Client: The target is the PH domain of bovine Ras GTPase-activating protein 1: NIVKKGYLLKKGKGKRWKNLYFILEGSDAQLIYFESEKRATKPKGLIDLSVCSVYVVHDSLFGRPNCFQIVVQHFSEEHYIFYFAGETPEQAEDWMKGLQAFCN

The starting antibody Fv, numbered sequentially along each chain, is: VH: QVQLVQSGAEVKKPGASVKVSCKASGYTPFFSDIHWVRQAPGQGLEWMGRIRAESGRTKYAPRLQDRVTMTRDTSTSTVYMELSSLRSEDTAVYYCARSFYTFGDYDRSLDYWGQGTTVTVSS VL: DVVMTQSPLSLPVTLGQPASISCKSSQSLLYLGFYDDLNWFQQRPGQSPRRLIYKVSTRASGVPDRFSGSGSGTDFTLKISRVEAEDVGVYYCMQSEQAPFTFGQGTRLEIK

Consultant: Every structure and binding effect here is computed rather than measured.

Client: Evaluate these replacements against the start: heavy F to L at position 30 and Y to R at 106, with light Y to A at 31 and Y to G at 35.

Consultant: The variant probably underperforms by far, so the start remains the parent, the design we build on. Originally, heavy F30 rests against target H74 and F75, while the three tyrosines cover target I32, P43 and L46. The variant cannot be placed reliably. Losing so much aromatic surface is a plausible cause, but no single replacement can be blamed.

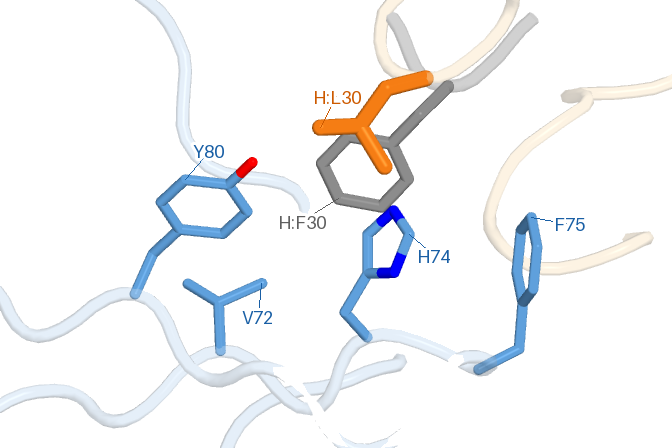
Heavy F to L at position 30, overlaid on the parent's pose near target H74 and F75, with the old side chain gray, the new one orange and target residues blue. The close-ups each come from a single predicted structure, whose polar contacts are dashed; the description keeps to bonds found in a majority of the models.

Client: True or false: with heavy S to G at position 55 and Y to N at 106, binding falls below the parent's.

Consultant: True, it is predicted to bind less well, and the parent stays. Heavy S55 only grazes the target, whereas heavy Y106 lies against target I32, P43 and L46. That makes the tyrosine the likelier loss, though the new contacts are too uncertain to describe.

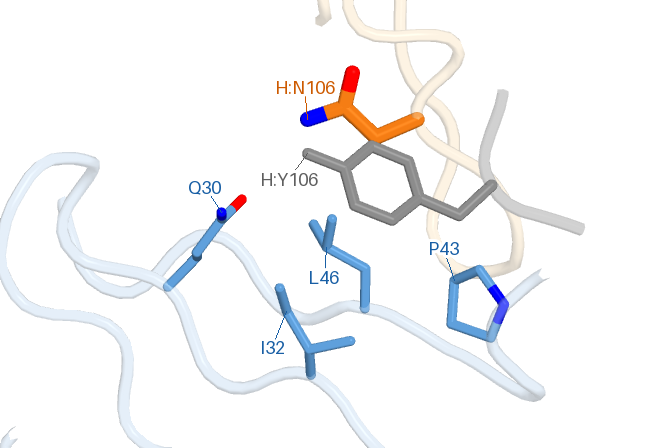
Heavy Y to N at position 106, with target Q30, I32, P43 and L46.

Client: Classify heavy Y to W at position 101 plus D to V at 105 as affinity-enhancing, affinity-reducing or neutral.

Consultant: Affinity-enhancing, by prediction, and both carry forward. In CDR-H3, either ring at 101 meets target L46. Heavy V105 takes over from heavy G104 in a backbone hydrogen bond to target K44, and heavy T102 and F103 gain backbone bonds to target L46 and Y33. The loop seems to pair better with the target's strand, though the replacements share the credit.

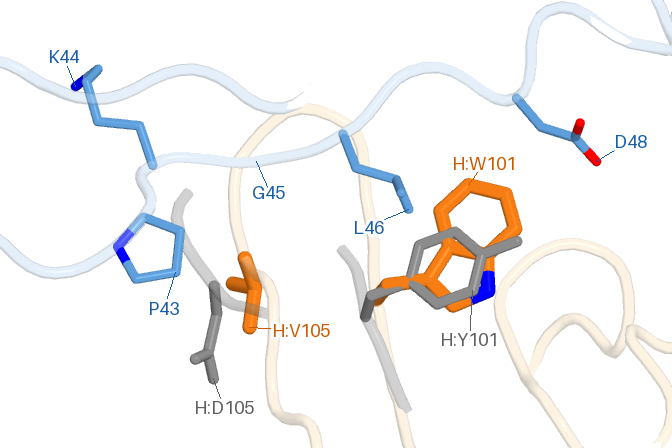
Heavy D to V at position 105 and Y to W at 101, with target K44, L46 and D48.

Client: Is it true that heavy G to T at position 104 leaves binding unaffected?

Consultant: No, predicted binding rises, and this becomes the parent. Both residues merely brush target Y33, K44 and G45, so the contacts don't explain it. Replacing a flexible glycine may steady the loop.

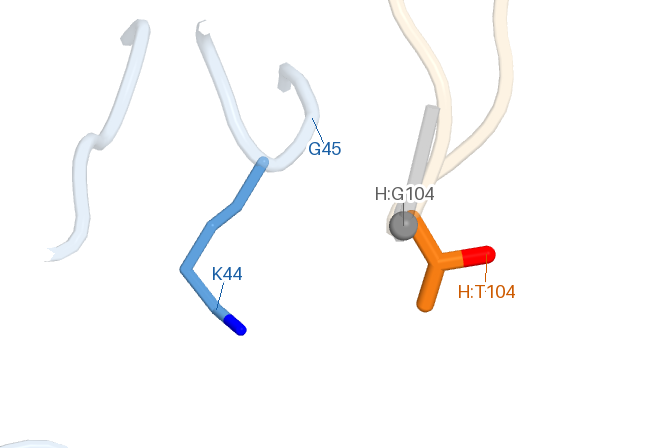
Heavy G to T at position 104, beside target K44 and G45.

Client: Evaluate heavy Y to N at position 106 on its own.

Consultant: It probably falls far short of the parent, so tyrosine stays. That tyrosine hydrogen-bonds to target Q30 and covers I32, P43 and L46, while asparagine keeps only the L46 contact. A short polar side chain apparently cannot span this hydrophobic patch.

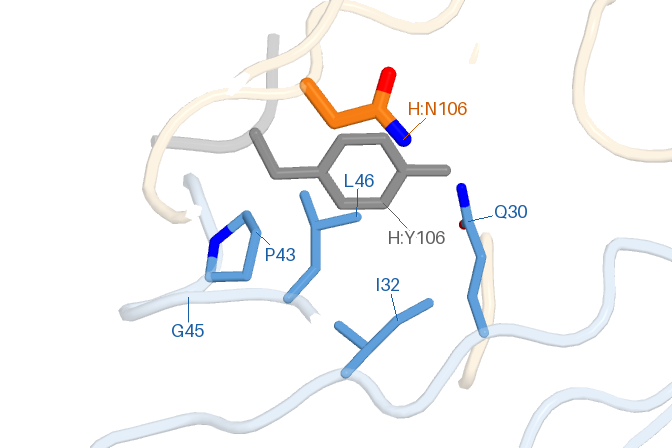
Heavy Y to N at position 106, among target Q30, I32, P43 and L46.

Client: True or false: heavy A to G at position 53 with light L to I at 30 weakens binding.

Consultant: False; it is expected to bind about as well, and the parent is retained. Heavy 53 makes no lasting target contact either way. Light 30 loosens its contact with target R39, while heavy S55 gains a hydrogen bond to target D48. These shifts may be minor or may cancel.

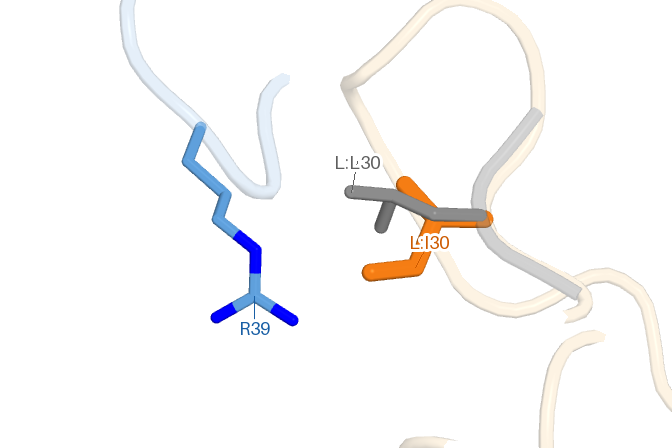
Light L to I at position 30, beside target R39.

Client: How would you classify heavy F to T at position 30 with R to N at 57?

Consultant: Strongly affinity-reducing in the predictions, so neither is kept. Heavy T30 hydrogen-bonds to target H74 but lacks the ring's contact with target F75. Heavy N57 gives up arginine's bond to the backbone of target S27 and only skims S50. The backbone bond from heavy T102 to target L46 also shifts to heavy F103. Either replacement could be responsible.

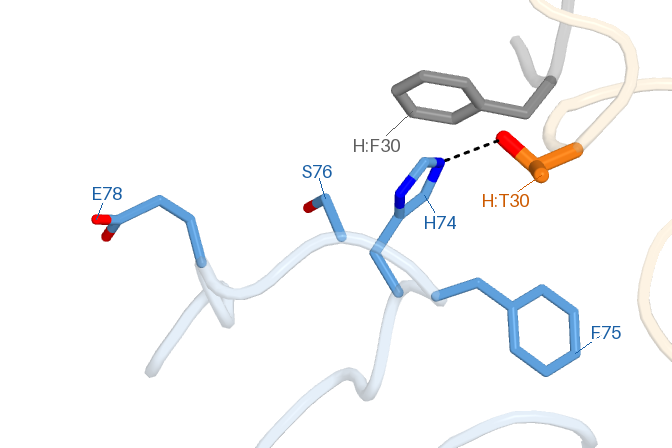
Heavy F to T at position 30, near target H74 and F75.

Client: Would heavy V to Y at position 105 with light T to D at 58 leave binding unaffected?

Consultant: No, modelled binding rises, and both join the parent. Heavy 105 keeps its backbone bond to target K44. In CDR-L2, light T58 hardly reaches target K42, but aspartate forms a salt bridge with it. That charge pairing is a plausible reason, although this round doesn't isolate it.

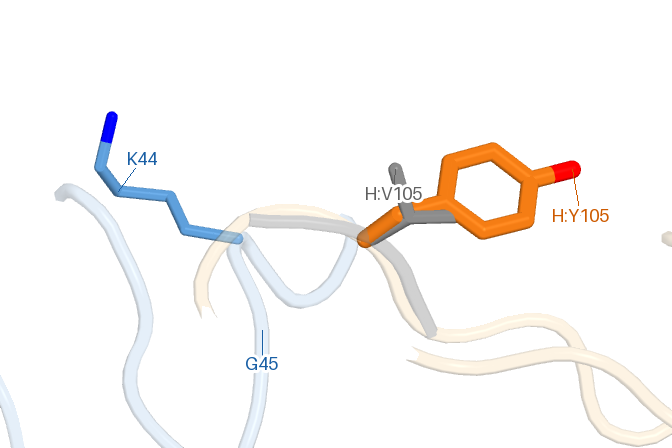
Heavy V to Y at position 105, beside target K44 and G45.

Client: Evaluate heavy S to F at position 55 with light L to P at 32.

Consultant: It probably underperforms the parent by a wide margin and is dropped. Heavy F55 presses against target D48 and V51, which serine only grazes, and heavy E54 and W101 lose contacts there. Light 32 still meets target I2 and I23. The bulky ring may crowd its neighbours, or proline may strain CDR-L1.

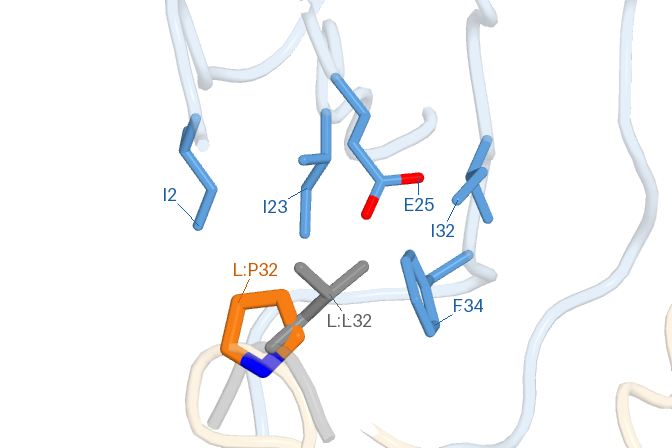
Light L to P at position 32, near target I2, I23, I32 and F34.

Client: True or false: with heavy T to D at position 104, the antibody no longer binds as well.

Consultant: False; predicted binding is about equal, and threonine stays. Both sit at the fringe of target Y33, K44 and G45. This fits the idea that replacing glycine matters more than which of these side chains does it.

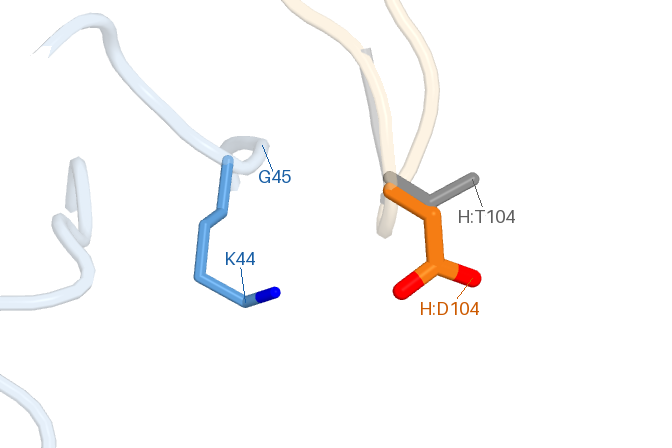
Heavy T to D at position 104, beside target K44 and G45.

Client: Classify light K to W at position 55 together with D to W at 58.

Consultant: Affinity-reducing, as computed, so the parent stands. Light W55 retains lysine's contact with target K42 and adds P43. Light W58 also lies against target K42, but the salt bridge is gone. Extra bulk seems a poor trade for a complementary charge.

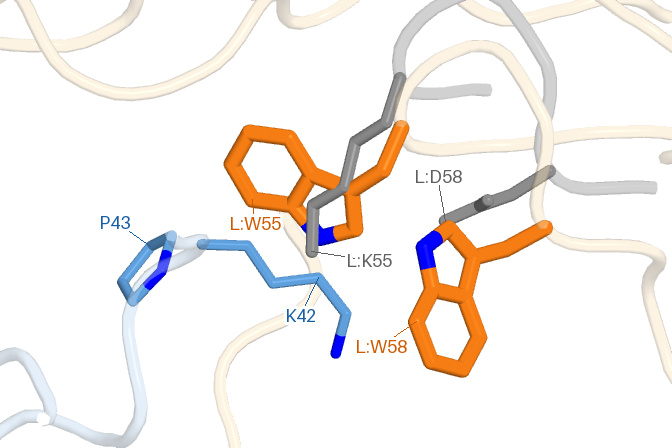
Light K to W at position 55 and D to W at 58, with target K42 and P43.

Client: Is it true that heavy E to A at position 54 leaves binding unaffected?

Consultant: Yes, essentially unaffected in the prediction, and the parent is unchanged. The CDR-H2 glutamate leans on target V51 and H74, which alanine scarcely reaches. Those contacts may be worth little, or removing an acid near target D48 may offset their loss.

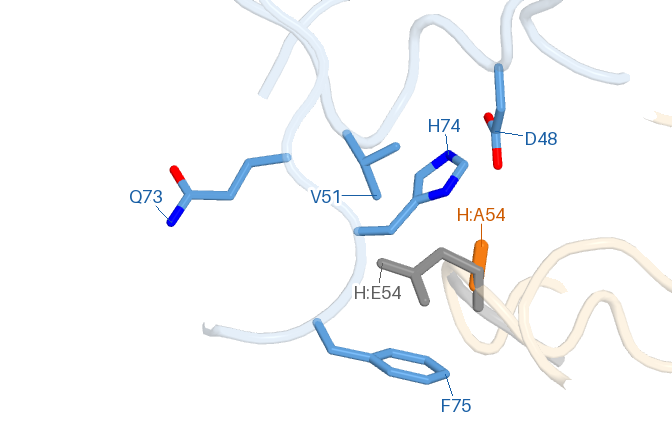
Heavy E to A at position 54, near target D48, V51 and H74.

Client: Evaluate heavy R to K at position 50 with Y to H at 105.

Consultant: It probably underperforms the parent, so neither is adopted. Heavy K50 preserves the salt bridge to target D28, and heavy H105 the backbone bond to target K44. The contacts leave the drop unexplained.

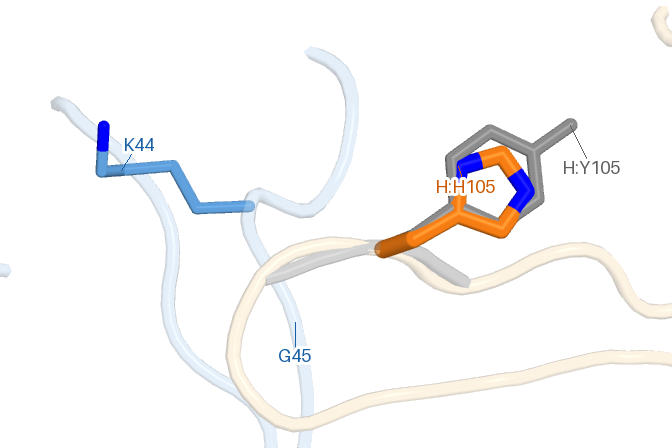
Heavy Y to H at position 105, beside target K44 and G45.

Client: True or false: binding suffers with heavy P to F at position 29, E to A at 54 and T to D at 104, plus light Y to W at 31.

Consultant: False; it is predicted to bind better, and all four carry forward. Heavy F29 reaches target F75, where proline has no stable contact. Light W31 settles against target I32, F34 and P43, where tyrosine makes only glancing contact. Heavy A54 and D104 are peripheral and each is neutral alone, so the gain probably comes from one or both new rings.

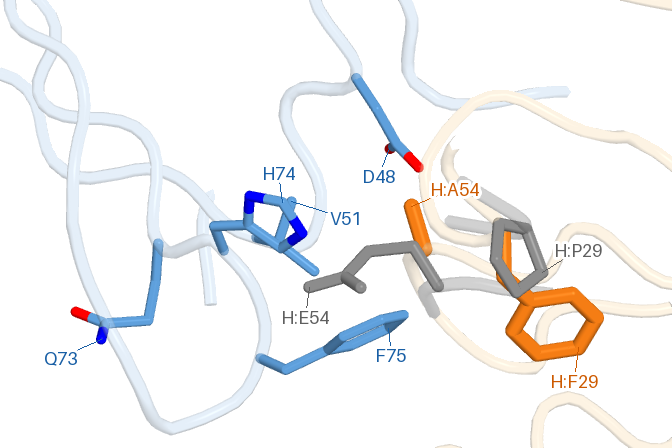
Heavy E to A at position 54 and P to F at 29, with target D48, V51, H74 and F75.

Client: Classify heavy Y in place of W at position 101, T to N at 102 and F to Y at 103, with light F to I at 34.

Consultant: Predicted to be sharply affinity-reducing, so the parent holds. Heavy 101 loses contact with target D48, while heavy 102 and 103 keep their partners. Light I34 holds target Y21, F34 and T41 but loses I23, E37 and K38. Reduced coverage may hurt, as may a new hydroxyl near hydrophobic target I47, V72 and F82; the effects cannot be separated.

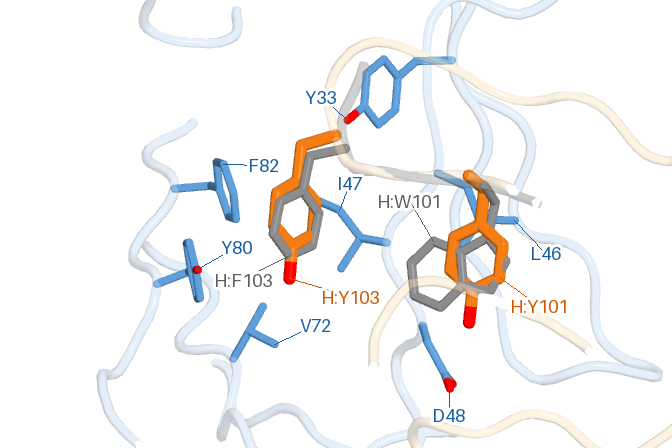
Heavy F to Y at position 103 and W to Y at 101, with target L46, I47, D48, V72, Y80 and F82.

Client: Would heavy R to N at position 52 with A to W at 54 leave binding unaffected?

Consultant: No, computed binding drops, and both are set aside. Heavy 52 switches its hydrogen bond from target Q30 to D48, and heavy W54 lies against target D48, V72 and Y80. Meanwhile heavy R57 and K59 lose their links to the target's S27 and D28 loop, suggesting that CDR-H2 is displaced.

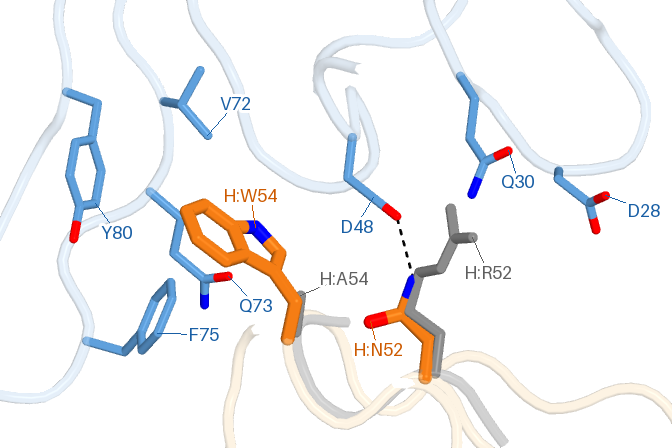
Heavy A to W at position 54 and R to N at 52, with target D28, Q30, D48, V72 and Y80.

Client: Which design ranks best overall?

Consultant: The round 14 variant, predicted to bind far better than the start, with a confidently modelled interface: VH: QVQLVQSGAEVKKPGASVKVSCKASGYTFFFSDIHWVRQAPGQGLEWMGRIRAASGRTKYAPRLQDRVTMTRDTSTSTVYMELSSLRSEDTAVYYCARSFWTFDYYDRSLDYWGQGTTVTVSS VL: DVVMTQSPLSLPVTLGQPASISCKSSQSLLWLGFYDDLNWFQQRPGQSPRRLIYKVSDRASGVPDRFSGSGSGTDFTLKISRVEAEDVGVYYCMQSEQAPFTFGQGTRLEIK

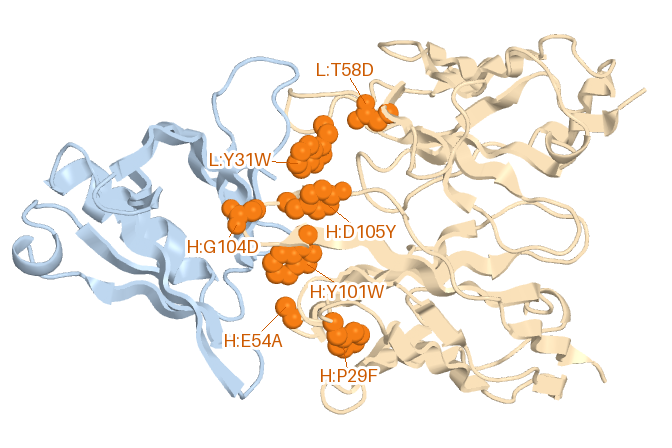
The whole final complex, with the target pale blue, the binder pale orange and side chains that differ from the start as orange spheres.

Client: What does this target want from a binder?

Consultant: The predictions favor broad aromatic coverage. The clearest case is heavy Y106 over target I32, P43 and L46. Replacements made in groups also support heavy F29 and F30 at target F75, heavy W101 at target L46, heavy F103 by target I47 and F82, and light W31 and F34 around target F34.

They also favor a CDR-H3 whose backbone pairs with target K44 and L46, with threonine or aspartate rather than glycine at heavy 104. Around it belong matching polar partners: light D58 for target K42, heavy R50 and K59 for target D28, and heavy R52 and R57 for target Q30 and S27.

They disfavor shrinking the contact aromatics, along with combinations that put bulky rings at heavy 54 or 55, proline at light 32, or tryptophan in place of light D58.